# A minibinder against the copper chaperone PCu(A)C

The target was the copper chaperone PCu(A)C from an unclassified Lysobacter.

Target sequence: MKTLAFFLGALVLPMMGCAQSKPAICAPQFTQATVRVMPVEMPMQAAYVTIHNPCKQVIEITSASSSGWADVSLHSTQIVNGVSKMRAMPVLTIAPGATVQMHSGGTHIMLMSPTRKVRAGDRTELTFTLRDGRTLRVPFAVKPI

Starting binder: GPPPTEDEAKLRDVAAFMNLFDFVADNPGNDGDIVRRRRELYEEHAKRLKEYKEAKVRAAAAQ

Folding the sequences together gives this model.
């Protein structure tokens, strides 16, 4: 009876492929992802992350979102005639091998109209959409200013 | 004058917030009076911009 054998092969149909997204061979790397909170409740927060592009191709981040906020957008600060000017950044472009380190006075993520109170020690998640259609979910730690 | 566009209102909110954020970050002693006064000014601006955005939505819905 035994050998049943059977089954041996049975078990493994090559067609057992699961429904899954194609793995990305090369993707941007996110580190030091934080949301900073003021000592009082605010209608928006600033977030920062370091993004490294280890790929040979340009990476373009075309949008960001989170279930924790009604609106998420990227901004940059530029000094114009000695004055800080803020402008929307609809696309963040990261050259091959380059790293973008977000910080105050440079590029930052604006998180507007939180759907719940945001407190230091919370954990949250942002989703970044790339030009090629991939979506990347990145955990962010909520820290005090 | 004319009401700000949605993008202009958003940039004003961001600029007002980042002004307060930088001030608090640069004054780590947490002087409650200064922080509270700055927060009150920000909240007043944010309230006005929120009212303006809501008025624009109502006007667009009536078109």
């Amino acid at each position: 009876m035994k050998t049943l054998a059977f089954f041996l092969g049975a078990l493994v149909l090559p067609m057992m492929g699961c429904a899954q997204s194609k793995p990305a061979i090369c993707a941007p790397q996110f580190t030091q992802a934080t949301v900073r909170v003021m000592p009082v409740e605010m209608p928006m927060q600033a977030a920062y992350v370091t993004i490294h592009n280890p790929c040979k191709q340009v990476i373009e981040i075309t949008s960001a979102s989170s279930s924790g906020w009604a609106d998420v957008s990227l901004h940059s600060t530029q000094i114009v005639n000695g004055v800080s000017k803020m402008r929307a950044m609809p696309v963040l472009t990261i050259a091959p091998g380059a790293t973008v380190q977000m910080h105050s006075g440079g590029t930052h993520i604006m998180l507007m109209s939180p759907t719940r109170k945001v407190r230091a020690g919370d954990r949250t998640e942002l989703t970044f959409t790339l030009r090629d259609g991939r979506t990347l979910r990145v955990p962010f730690a909520v820290k005090p200013i | 004058g004319p009401p700000p566009t949605e993008d202009e209102a958003k940039l004003r909110d961001v600029a007002a917030f980042m002004n307060l954020f930088d001030f608090v970050a640069d004054n780590p002693g947490n002087d409650g009076d200064i922080v509270r006064r700055r927060r009150e000014l920000y909240e007043e601006h944010a309230k006005r911009l929120k009212e303006y955005k809501e008025a624009k939505v109502r006007a667009a819905a009536a078109q």

All structures and binding effects described here were predicted by computation, and none was measured.

## The rim around target M38 and M42

The first design made the edit Y42F in the binder's second helix, and it scored level with the starting template. Tyrosine had rested against target M42 and P43, and phenylalanine kept those partners while also reaching M44. The hydroxyl seemed dispensable, but the edit was not kept.

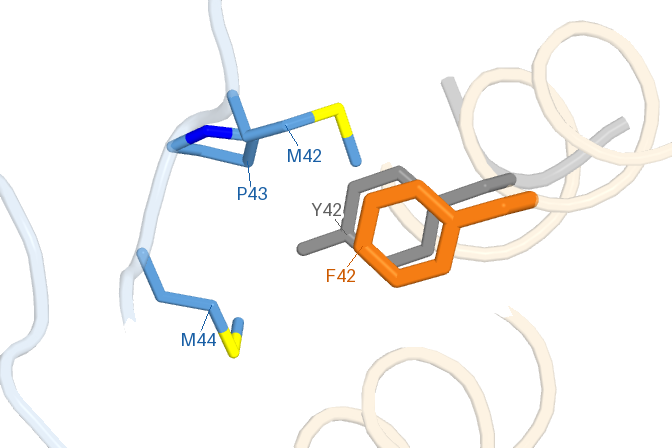
Close-up of Y42F by target M42, P43 and M44, with the old side chain in gray, the new one in orange and target residues in blue. Only one of the repeated predictions is pictured each time, with dashes for its possible hydrogen bonds; the discussion ignores those that don't recur across predictions.

V24M, in the first helix, gave a predicted loss. Valine had fitted against target M38, P39 and I145, whereas the methionine variant could not be placed reliably on the target. The longer side chain may have lacked room, though there were no dependable contacts to check.

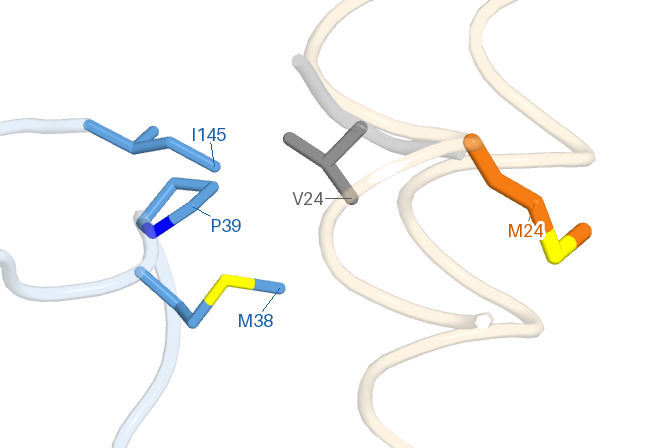
V24M laid onto the template's pose, with target M38, P39 and I145.

## The first helix along the methionine-rich strands

The next design combined V14T and A25M, both in the first helix, and scored far above the template, which it replaced. Threonine kept valine's contacts with target H75, M86 and M110 but let go of M112. Methionine lay against target I145, as alanine had, with more nonpolar surface to offer. In the second helix, binder H45, L49 and Y52 picked up target M44, P43 and M112, respectively. This design alone could not separate the edits.

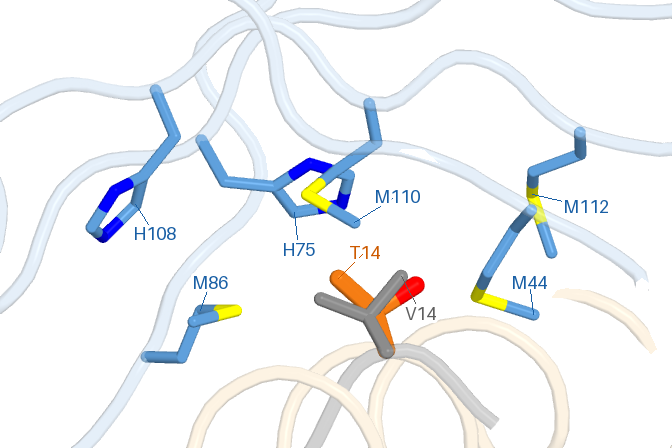
V14T among target M44, H75, M86, H108, M110 and M112.

With T14V, the modelled interaction got stronger, and this design became the template. Valine regained target M112 alongside H75, M86 and M110, and its methyl group probably suited these methionines better than a hydroxyl did. Since A25M was now the only difference from the start, the earlier gain could be assigned to it.

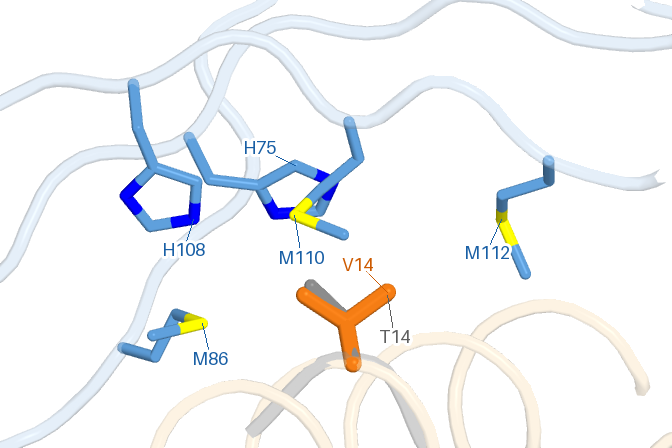
T14V with target H75, M86, H108, M110 and M112.

Pairing L11E in the first helix with Y42S in the second produced a large predicted loss. Leucine had leaned on target R87, while glutamate only grazed A88. Serine, much smaller than tyrosine, lost its hold on target M42. Either edit could have been responsible, and both were dropped.

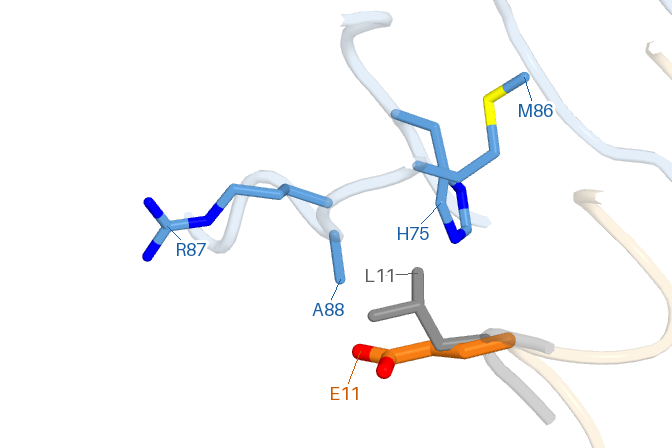
L11E near target H75, M86, R87 and A88.

L11K on its own scored below the template. Lysine gave up leucine's packing against target R87 and found no lasting partner. Bringing a positive charge close to that arginine was a plausible cause.

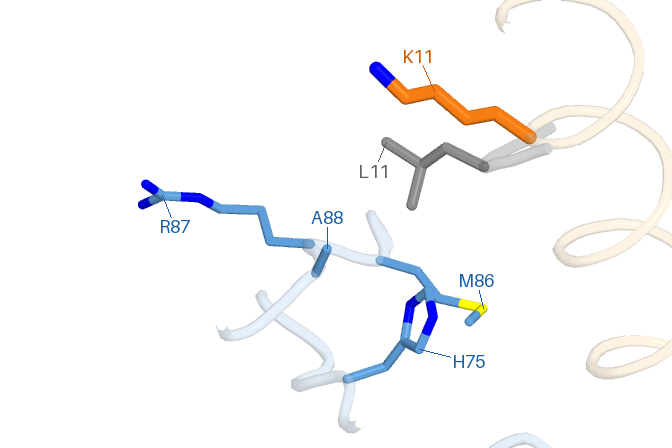
L11K beside target H75, M86, R87 and A88.

L11E alone left the predicted interaction essentially unchanged, and the template kept its leucine. Glutamate traded the packing on target R87 for a hydrogen bond to H75, so this position did not have to be hydrophobic. The result also pointed to Y42S, alone or in combination, as the source of the earlier pair's loss.

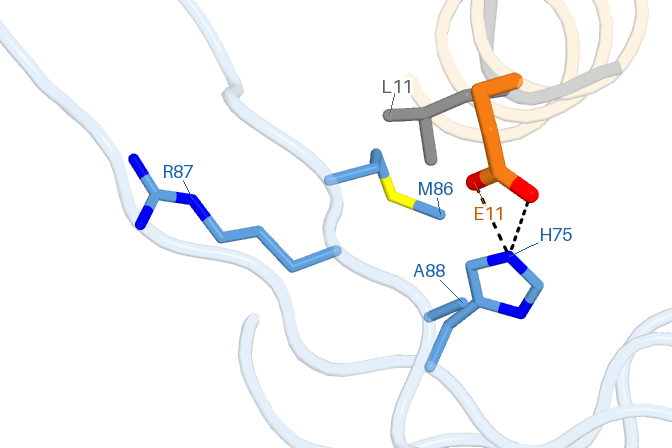
L11E as a single edit, with target H75, M86, R87 and A88.

## The binder's large side chains and their neighbors

A design carrying L11N and F21V, both in the first helix, was computed to be probably unfavorable. Asparagine left target R87 and just brushed H75. The phenylalanine had spanned target R36, M38, A46, Y48 and I145, of which valine reached only I145. Binder D22 gained packing on target S104 and a hydrogen bond to the G105 backbone. Losing the ring seemed the likelier cost, but the edits were not tested separately.

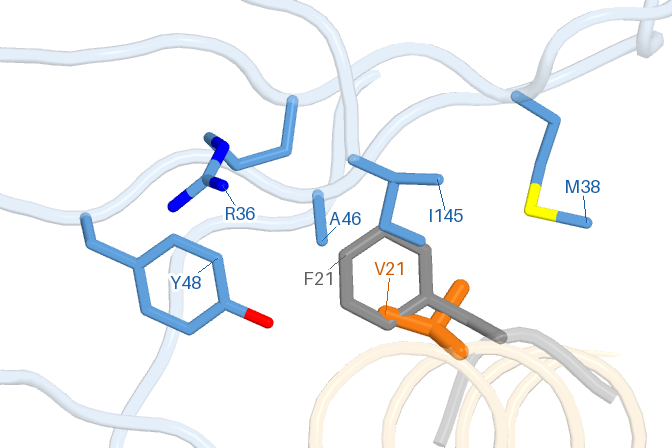
F21V with target R36, M38, A46, Y48 and I145.

M18F, in the middle of the first helix, scored far below the template. Methionine had nestled among target A46, M86, H108 and M110, and with phenylalanine no trustworthy binding arrangement emerged. A rigid ring may have been unable to fit where a slender, flexible chain could.

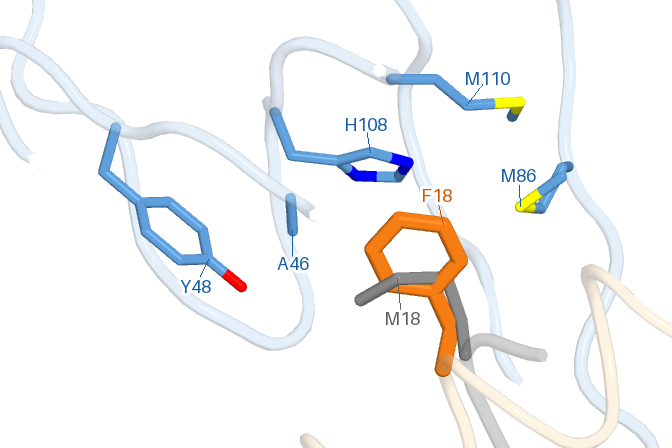
M18F laid onto the template's pose, among target A46, Y48, M86, H108 and M110.

The modelled interface deteriorated sharply with K10F, near the start of the same helix. Lysine had formed a salt bridge with target D71 while lying against M112. Phenylalanine kept the M112 contact but could not pair with the acid, and binder V14 also slipped off M112. Nonpolar packing apparently could not stand in for the charge pair.

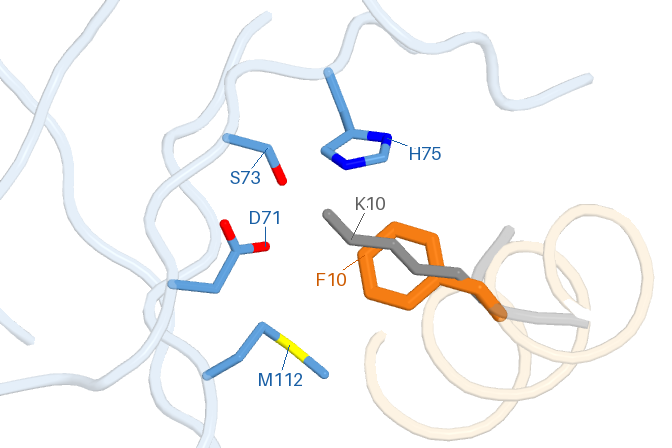
K10F beside target D71, S73, H75 and M112.

F21S brought a large predicted loss. Serine made no stable contact in place of the ring's packing on target R36, M38, A46, Y48 and I145, and the binder settled in a different position. This suggested that the phenylalanine helped to locate the whole helix.

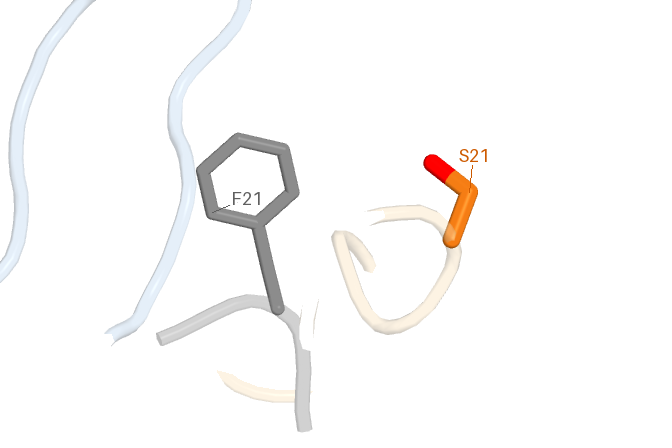
F21S, with the template binder laid onto the variant's pose and no target residues drawn.

F17H, one turn earlier in the helix, was computed to be strongly unfavorable. Phenylalanine had covered target M42, M44, Q45 and M110, but the histidine variant had no well-defined placement. A smaller, polar ring was presumably a poor partner for so many methionines.

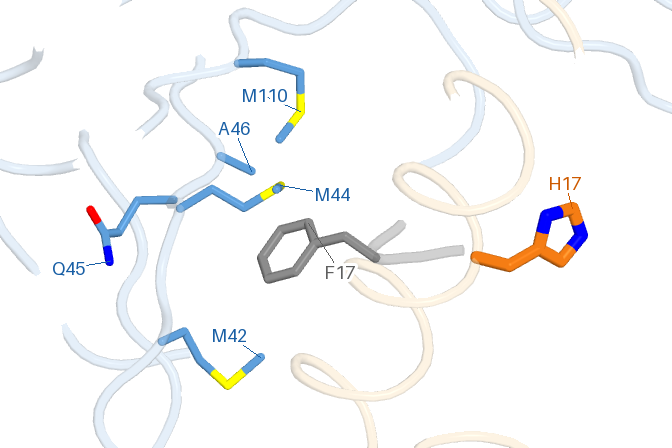
F17H laid onto the template's pose, with target M42, M44, Q45, A46 and M110.

Together, L20K in the first helix and Y52F in the second made the modelled interaction much weaker. Leucine had touched target M38 and tyrosine target M112, and the variant's position on the target was too uncertain to read new contacts. Putting a charge beside M38 was the more drastic chemical change, but the loss could not be pinned on either edit.

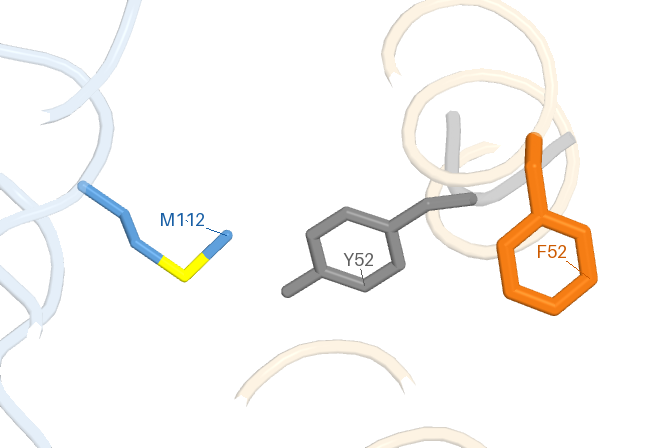
Y52F laid onto the template's pose, with target M112.

## Around target M44 and M110

With D13L, in the first helix, the modelled interface improved greatly, and the design became the template. Aspartate had only skimmed target M44 and M112, while leucine packed against M44. Replacing a carboxylate with a hydrocarbon beside that methionine probably helped. Elsewhere, binder K10 gained a hydrogen bond to target S73, binder V24 met target P39, and binder H45 met target P43. Binder V14 lost target M112, so that contact was evidently not essential.

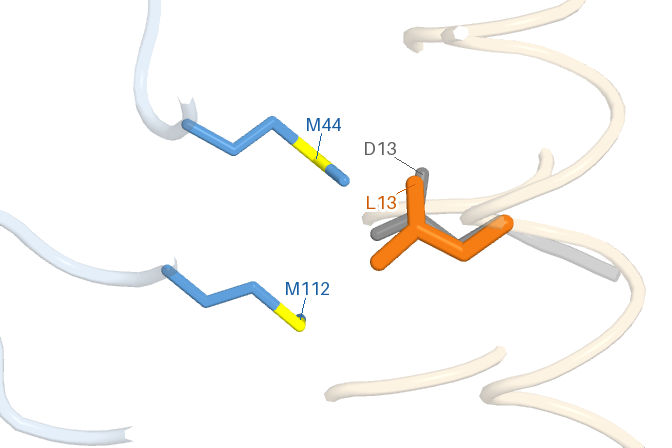
D13L beside target M44 and M112.

M18Q was computed to be unfavorable. Of methionine's partners, target A46, M86, H108 and M110, glutamine held only M86, and binder F21 came away from target A46 too. New contacts of binder F17 with target M38 and binder Y42 with target V40 did not compensate. Glutamine is about as long as methionine, so its polar amide was the likely problem.

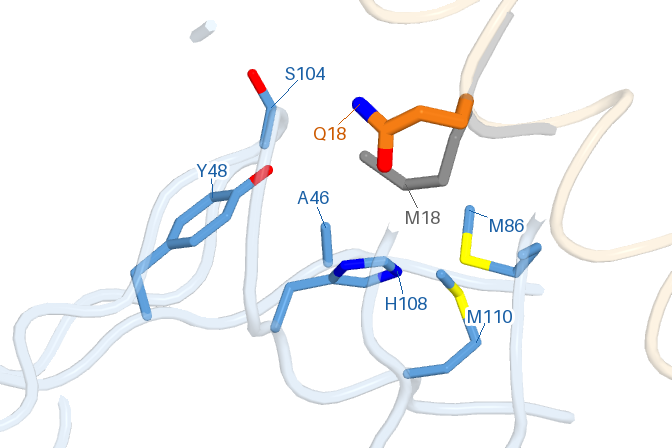
M18Q among target A46, Y48, M86, S104, H108 and M110.

## The periphery and the ridge at target M42

V57A, late in the second helix, made no appreciable difference to the prediction and was not carried forward. Neither valine nor alanine maintained contact with the target, consistent with a position outside the interface.

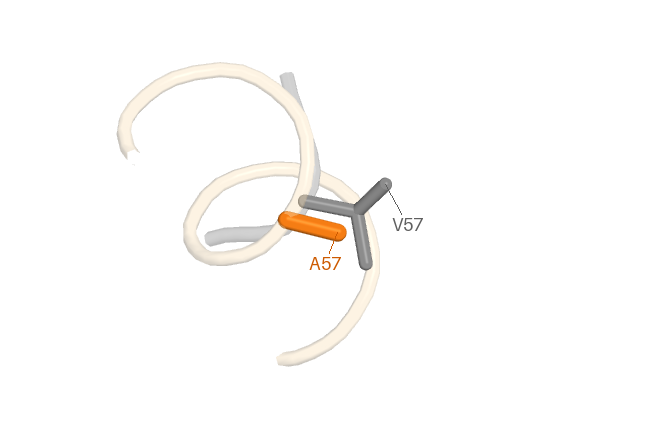
Close-up of V57A, with no target residue near enough to draw.

The design with D22Q, in the first helix, scored about the same as the template, which stayed in place. Glutamine made a hydrogen bond to target S104 just as aspartate had, suggesting that a negative charge was not needed there.

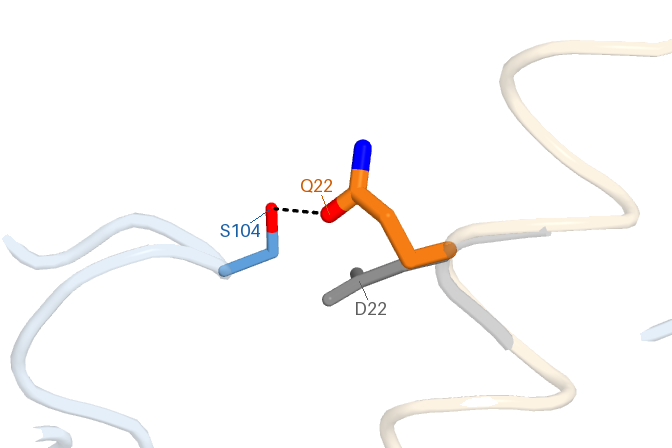
D22Q next to target S104.

F17I weakened the modelled interaction. Isoleucine retained target M42 and M44 and added P43, but lost Q45 and M110. Binder V14 and M18 gained contact with target M44, and binder F21 with target M42. Meanwhile, binder K10 lost its hydrogen bond to target S73, and binder L11 left target M86 and R87. Taken with the histidine result, this suggested that the site needed both the breadth and the nonpolar character of phenylalanine.

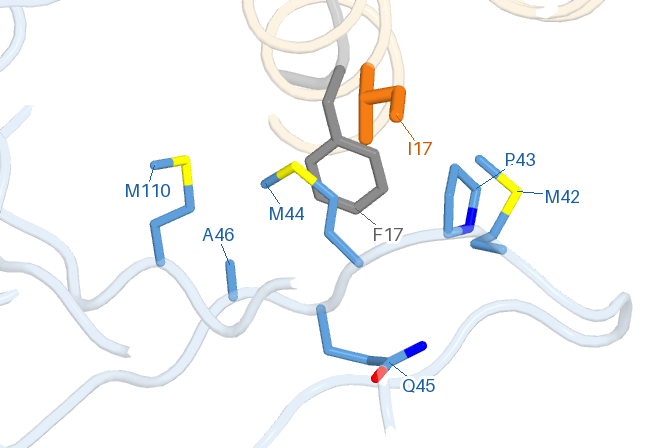
F17I with target M42, P43, M44, Q45, A46 and M110.

V24A was computed to be roughly neutral and was not adopted. Alanine only grazed target M38 and I145, where valine had packed against both and against P39. That packing seemed to contribute little, and the position tolerated shrinking better than it had tolerated methionine.

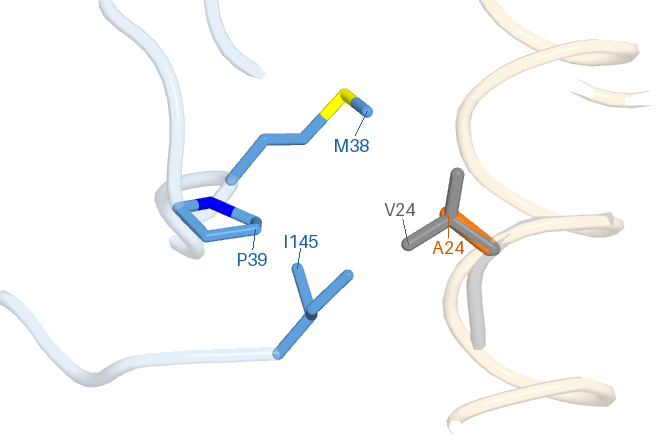
V24A near target M38, P39 and I145.

## The assembled interface

The best design was the template established by D13L. It differed from the start by D13L and A25M, scored far above it, and had a confidently predicted interface.

Final binder: GPPPTEDEAKLRLVAAFMNLFDFVMDNPGNDGDIVRRRRELYEEHAKRLKEYKEAKVRAAAAQ

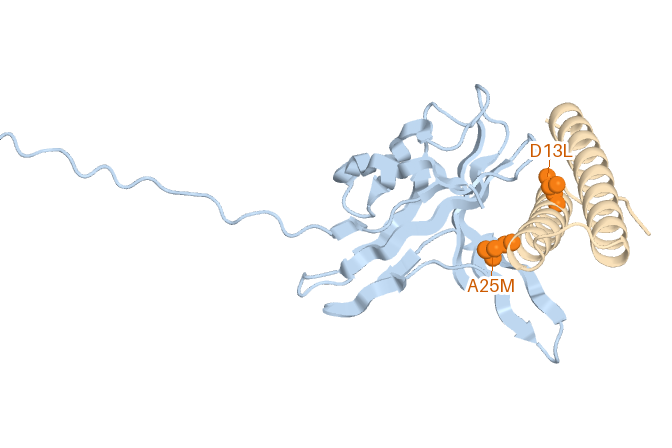
The whole final complex, with the target in pale blue, the binder in pale orange and the side chains that differ from the start as orange spheres.

## What this target wants from a binder

The predictions favored a helix presenting a nonpolar face to the target's methionine-rich strands and the adjoining loop. Its core was binder F17, a broad ring over target M42, M44 and M110; binder M18, a flexible nonpolar chain by target M86 and H108; and binder F21, a ring reaching from target M38 to Y48 and I145. Binder V14 was preferred to the polar threonine. The predicted gains over the start came from adding hydrophobic bulk around this core, with binder L13 on target M44 and binder M25 on target I145.

At one end, the models favored a positive charge at binder position 10 to pair with target D71. Other binder positions were more forgiving: 11 accepted leucine or glutamate, 22 either hydrogen-bonding side chain tried, and 24 valine or alanine. Position 42 took either tyrosine or phenylalanine, and probably needed a large side chain against target M42.

The predictions argued against polar replacements at binder positions 17, 18 and 21, and against trading the ring at 17 for isoleucine. They also disfavored phenylalanine at 10 or 18, methionine at 24, and lysine at 11, beside target R87.